Substitutions in a minibinder against a PH domain-containing protein

The target was a PH domain-containing protein from Actinomycetes.

Target sequence: MSWSLDRRAEQEHPELLDVRNREHLWVTGRTLHRILDGHLPADEQVHELLMGAVGDARAVLAVTDHRAVIAAEPRGSGAAHCTDLPLDEVTEVEWTRHGPTGCVVLRTGGACHVLKHVELRHGPEVTERLAARVRAARTGAAAPQPASA

Starting binder sequence: MTEEEFILNQIAEKYDYFKKYAPDMSEKDVKVAFKFAYHGVLWSLDDPAPSKEELEKMYKAFLEFMKERDGR

A model of the two together, with the target as the first chain:
Amino acid sequence: MSWSLDRRAEQEHPELLDVRNREHLWVTGRTLHRILDGHLPADEQVHELLMGAVGDARAVLAVTDHRAVIAAEPRGSGAAHCTDLPLDEVTEVEWTRHGPTGCVVLRTGGACHVLKHVELRHGPEVTERLAARVRAARTGAAAPQPASA
Amino acid sequence: MTEEEFILNQIAEKYDYFKKYAPDMSEKDVKVAFKFAYHGVLWSLDDPAPSKEELEKMYKAFLEFMKERDGR
């Protein structure tokens, strides 16, 4: 019975299961599919996943070749609320610890996007890798443009 | 093992994981760590998020469970 919770994700998004397993995330494939389906372009590979929260809603941060996607569980029967942040539009990526958890903060053009309540083992490392991807995207998109963030 | 006991064991496992990386937790930190462990367990079971009332009830049960487990 529990094995069926991953079946749809195995068929449609096997790369999500690979990342979940590598990072030892406590989330089923069915939940990942339910939250992220329709928000991840088929031609973009997911490299990172983090579990956390947006406000009071449980959420996932997914990092692809081109974007960071923050998808929060919907209230009611609607689709997941999704924030799509192209990496070349992100000006700053920051990890901030708050007691037993931390936050991943992404800044774009004056807007601030926060995934809260992220576990301390993987949060800092994923944030560093995300920051590196942001630098690469901005350099490739706007080389030789200097970045101060 | 009751369903509640199973859930409490799962919460304790995730809580111990957080405690490993945050050993000097205040009383407020303990509740925050519990909250995320409980949400994580529910998410791993594909269950909805708890109400505030359910969260408070389970927190009290968690504290009793941990006292019994840890021999305090």

All structures and outcomes described here were computed, not measured by experiment.

Round 1 made D46F in a binder loop, where the aspartate formed salt bridges with target R30 and R34 and a hydrogen bond to T31. With this substitution, predicted affinity fell. The variant could not be placed reliably, but phenylalanine probably suffered from offering neither charge nor hydrogen bonding to this basic patch.

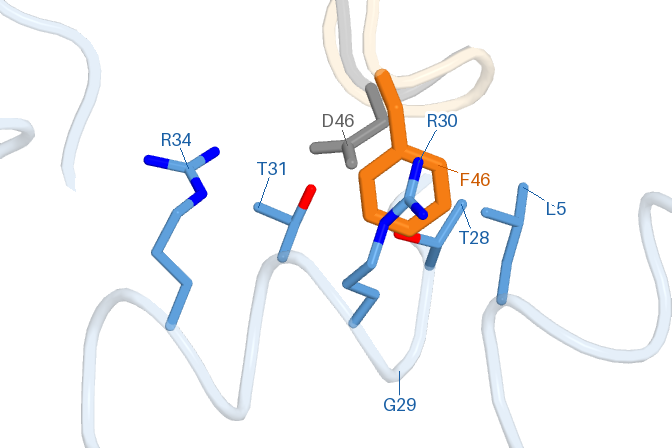
D46F overlaid on the earlier pose near target R30, T31 and R34, with the old side chain gray, the new one orange and target residues blue. Throughout, dashed lines are the polar contacts of just the one model drawn; the text goes by what most predictions agree on, which may be fewer bonds.

Round 2 made Y21E in the first helix, replacing a tyrosine that lay against target L120 and R121. Computed binding strength seemed level with the starting design, which was retained. The glutamate's position was uncertain, so contacts could not explain this tolerance.

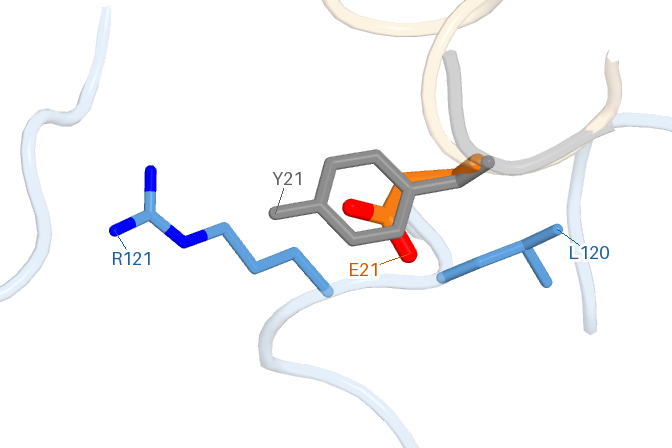
Y21E beside target L120 and R121.

Round 3 paired A22F, at a loop alanine touching target P100, with L42G, at a second-helix leucine that grazed target R58. In silico, affinity declined relative to the starting design. No dependable structure emerged. The ring may have been too bulky, or glycine may have loosened the helix.

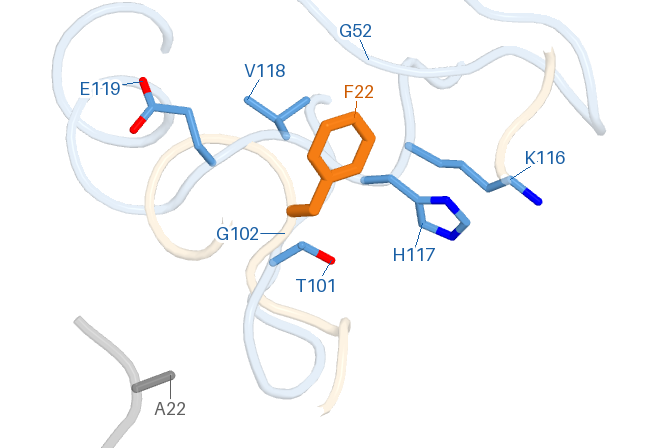
A22F overlaid on the earlier pose near target T101, H117 and E119.

Round 4 introduced S44D in the second helix, where serine rested against target W26. The substitution weakened the modelled association. Although the resulting geometry was unclear, a carboxylate would plausibly be costly to shield from water beside that aromatic ring.

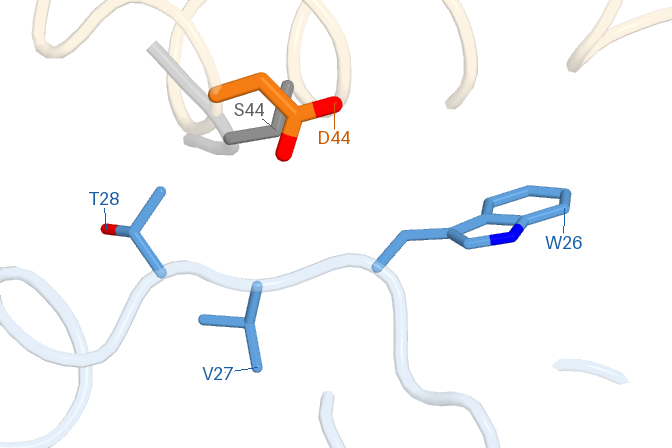
S44D beside target W26, V27 and T28.

Round 5 combined Y17K and L42Y. The first-helix tyrosine contacted target W26 and R121, hydrogen bonding to the latter, while the leucine only brushed target R58. The pair was expected to make binding weaker, and gave no reliable binding mode. Repulsion between lysine and target R121, or aromatic bulk at binder position 42, could have been responsible.

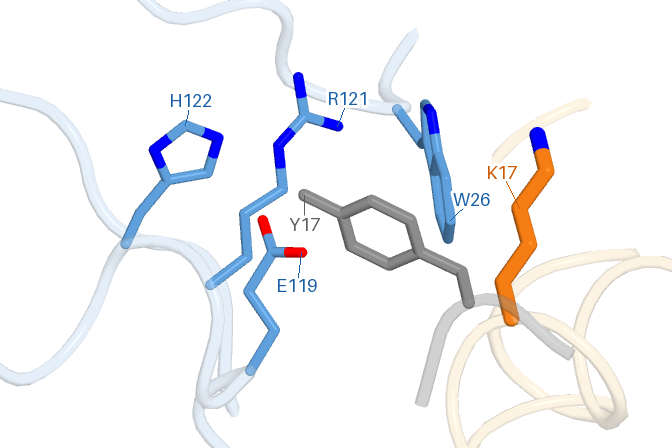
Y17K near target W26, E119 and R121.

Round 6 made F36Y in the second helix, where phenylalanine met target T101 and H117. What it produced was essentially unaltered predicted binding, and it was not kept. The tyrosine touched target M51 and H117, while binder Y17 lost its hydrogen bond to target R121. The site apparently accommodated a hydroxyl without net benefit.

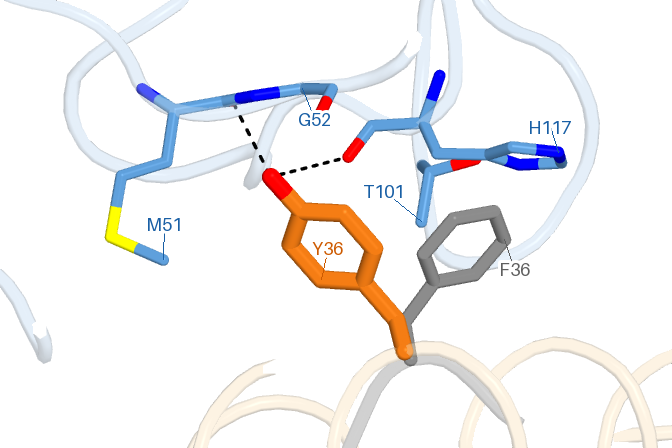
F36Y among target M51, T101 and H117.

Round 7 tested L42F alone, at the leucine bordering target R58. When the binder was modified this way, its computed affinity fell. New contacts could not be assigned, but together with round 5 the result suggested that an aromatic ring fitted poorly here, perhaps within the binder's own fold.

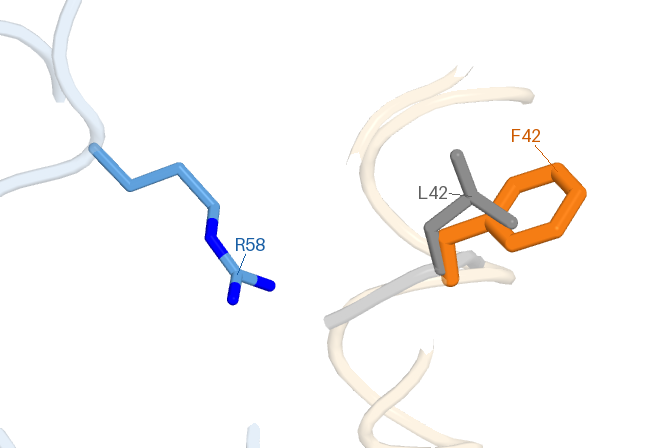
L42F beside target R58.

Round 8 joined Y17L, at the tyrosine contacting target W26 and R121, with W43A. This second-helix tryptophan covered a largely nonpolar target patch including V27, I35, M51 and V60, and hydrogen bonded to E73. Predicted binding strength seemed lower than for the starting design. No trustworthy arrangement was found, although lost packing at either position was a reasonable explanation.

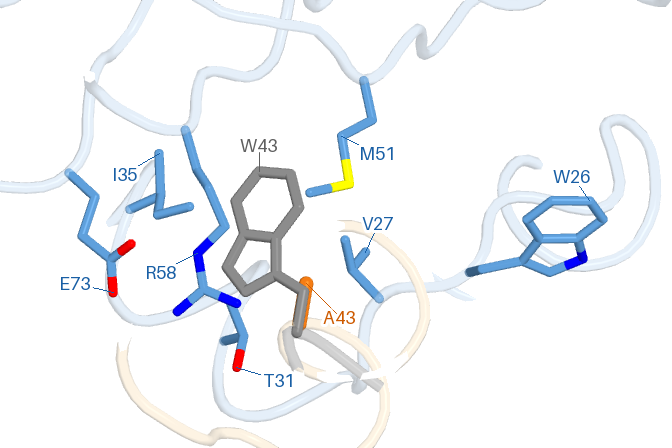
W43A near target V27, I35, M51 and E73.

Round 9 made F18I in the first helix, where phenylalanine lay against target W26 and E119. In silico, affinity improved, and the variant became the best design so far. Isoleucine kept only the contact with target W26, while binder F36 now reached target W26 and E119. The smaller side chain may have let this neighbor settle against the target.

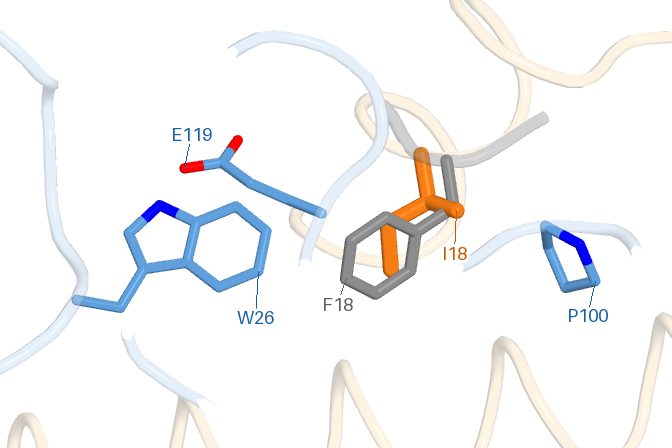
F18I near target W26, P100 and E119.

Round 10 added D29L and A49Q to the F18I design. The second-helix aspartate touched target P100, and the loop alanine now only skimmed target R58. Relative to the best design so far, the pair greatly weakened the predicted association. Without a credible structure or separate variants, the loss could not be traced to either substitution.

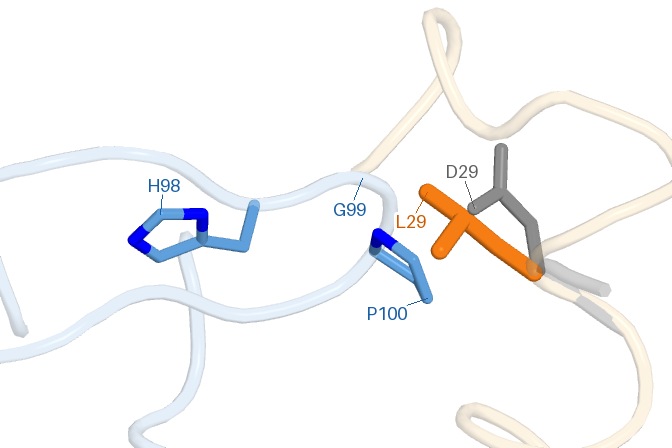
D29L overlaid on the earlier pose near target H98, G99 and P100.

Round 11 made M25R, at a loop methionine resting on target P100. The calculations gave reason to expect weaker binding. The arginine's placement was unresolved, but its charge was probably a poorer match for the proline ring than nonpolar methionine had been.

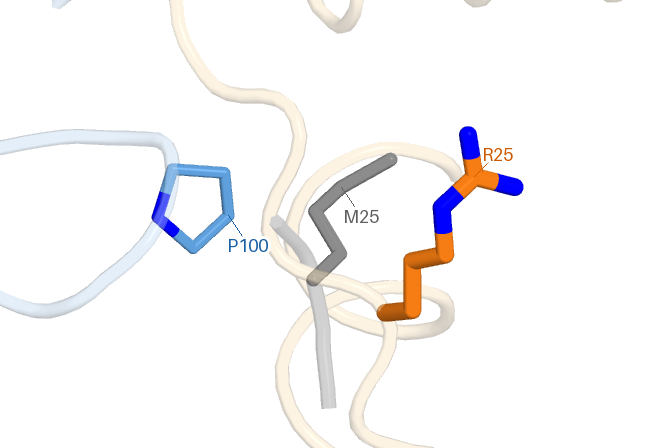
M25R beside target P100.

Round 12 combined the loop substitutions D46E and P48T. The aspartate touched target T28, formed a salt bridge with R30 and hydrogen bonded to T31, while the proline scarcely reached target R58. The result was about the same computed binding, and neither was kept. Glutamate preserved the salt bridge and hydrogen bonded to target T28 instead, threonine stayed peripheral, and binder F36 gained contact with target M51. One acid apparently stood in for the other.

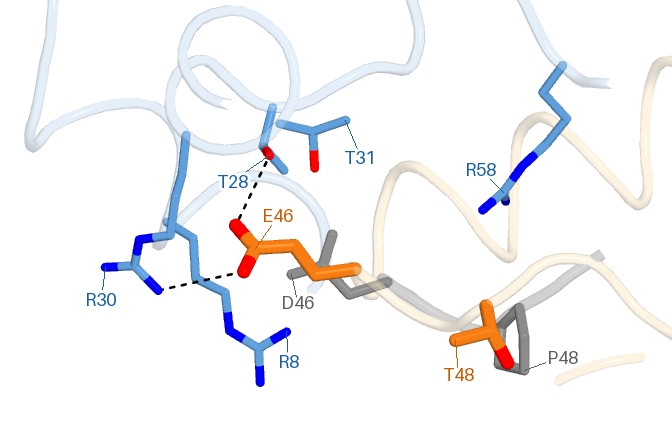
D46E and P48T near target T28, R30, T31 and R58.

Round 13 made K14Y in the first helix, where lysine lay along target W26. Predicted affinity held steady, and lysine was retained. Tyrosine also touched that tryptophan, and binder H39 gained a backbone hydrogen bond with target R58. However, binder I18 and D46 lost their packing against target W26 and R30, respectively, so gains and losses may have cancelled.

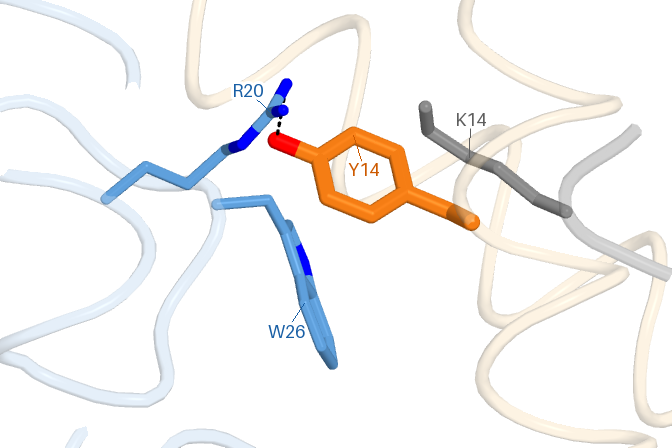
K14Y near target R20 and W26.

Round 14 paired A22W in the loop with V32N in the second helix, replacing nonpolar residues that both contacted target P100. Modelled binding strength seemed far lower than for the best design so far, and no convincing complex was obtained. Crowding by tryptophan, the polarity of asparagine, or both could have spoiled the fit around the proline.

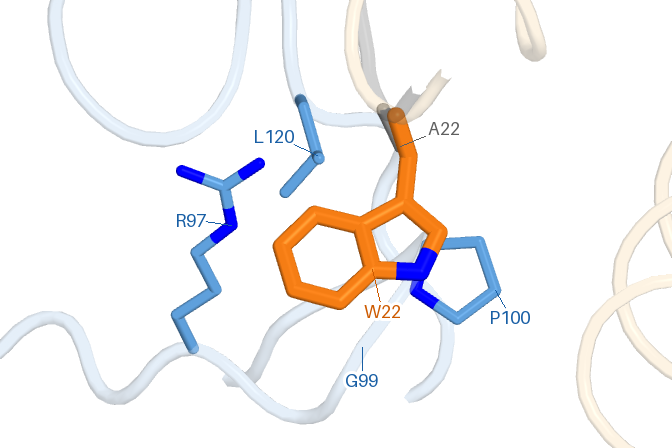
A22W near target R97, P100 and L120.

Round 15 made W43L, at the tryptophan that spanned the target patch around V27 and M51 and hydrogen bonded to E73. In silico, affinity improved greatly, and the substitution was carried forward with F18I. Leucine touched target V27 and R58, and its backbone hydrogen bonded to the backbone of target T28. A medium-sized side chain may have let the main chains approach while preserving packing that alanine could not supply.

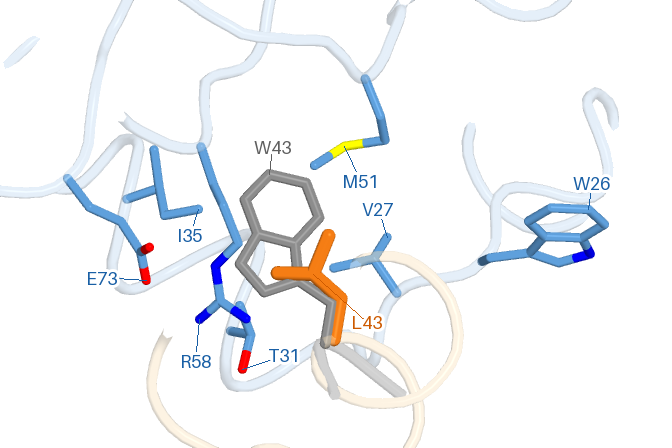
W43L near target V27, M51, R58 and E73.

Round 16 tested A22N alone, at the loop alanine against target P100. Relative to the best design so far, it sharply weakened the computed association. Asparagine kept that contact and hydrogen bonded to target R97, but binder Y21 lost its packing against target L120 and R121. As the aromatic replacements had suggested, there was probably little spare room here, and a new hydrogen bond did not compensate.

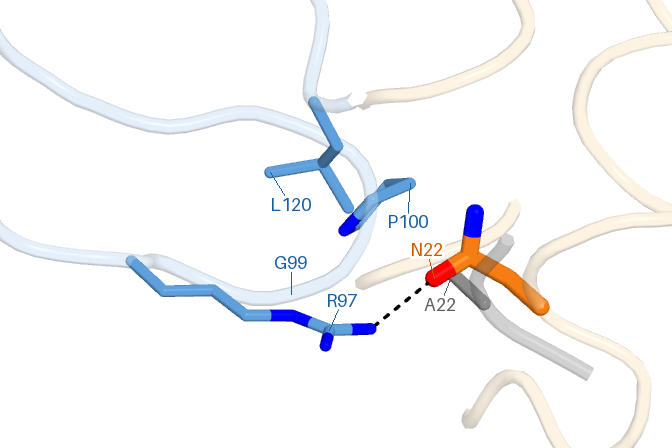
A22N near target R97, P100 and L120.

Round 17 combined Y17E and F36V. The tyrosine touched target W26 and hydrogen bonded to R121, while the phenylalanine contacted target W26, T101 and E119. There was reason to expect stronger binding, and both were kept. Glutamate formed a salt bridge with target R121 despite lying near the like-charged E119, and valine met target H117 and E119. Binder K14 gained a salt bridge to target E119, and binder E13 and V41 reached target W26. Binder I18 lost contact with that ring, and binder Y21 lost a backbone hydrogen bond to target R97. Better charge pairing and repacking may both have helped, but neither substitution was tested alone.

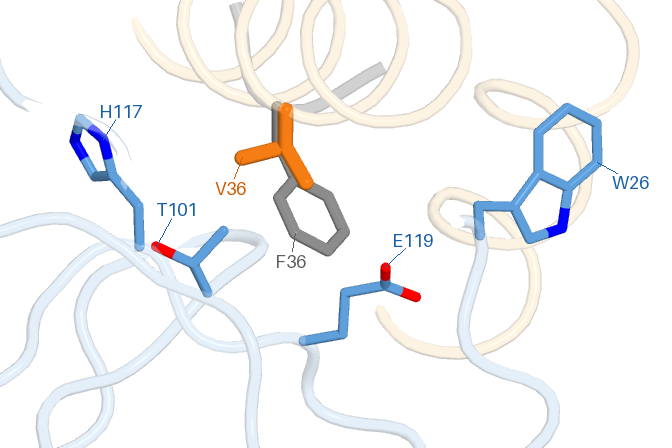
F36V among target W26, T101, H117 and E119.

Round 18 tested D46E alone, at the loop aspartate that now hydrogen bonded to target T28 and T31 and touched R30. It produced roughly unaltered predicted binding, so aspartate stayed. Glutamate kept the bond to target T28 and gained a salt bridge with R30. Losing the bond to target T31, and the backbone bond between binder L43 and target T28, may have offset that gain.

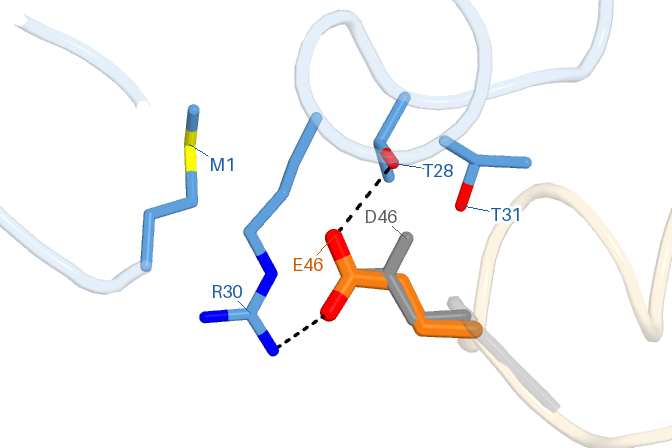
D46E beside target T28, R30 and T31.

The best design overall was that of round 17, carrying Y17E, F18I, F36V and W43L. Its interface was modelled with confidence, and it was predicted to bind far better than the starting design.

Final binder sequence: MTEEEFILNQIAEKYDEIKKYAPDMSEKDVKVAFKVAYHGVLLSLDDPAPSKEELEKMYKAFLEFMKERDGR

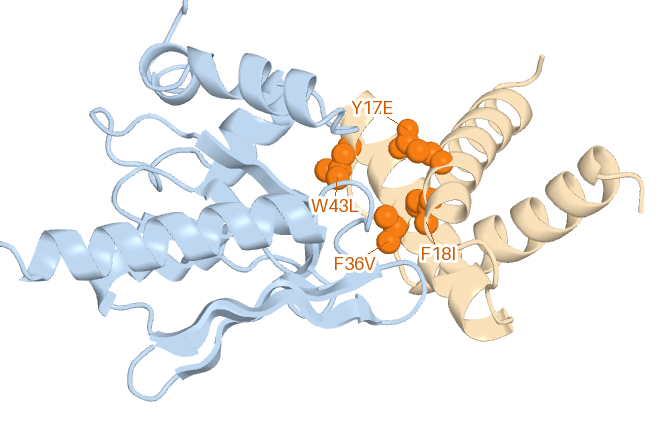
The whole final complex, with the target pale blue, the binder pale orange and side chains that differ from the start as orange spheres.

Against this target, the predictions favored close fit over bulk. The clearest preferences were for binder L43, beside target V27 and R58 with a backbone bond to T28, and for the small binder A22, which joined M25, D29, V32 and A33 around target P100. Near target W26, isoleucine was preferred to phenylalanine at binder position 18, and serine to aspartate at 44. The favored charges were complementary: binder K14 opposite target E119 (though tyrosine was tolerated earlier), binder E17 opposite target R121 (tested only together with V36), and either acid at binder position 46 beside target R30. The predictions argued against enlarging binder position 22, placing arginine at 25, or putting an aromatic ring at 42 or 46, and strongly against the D29L and A49Q pair.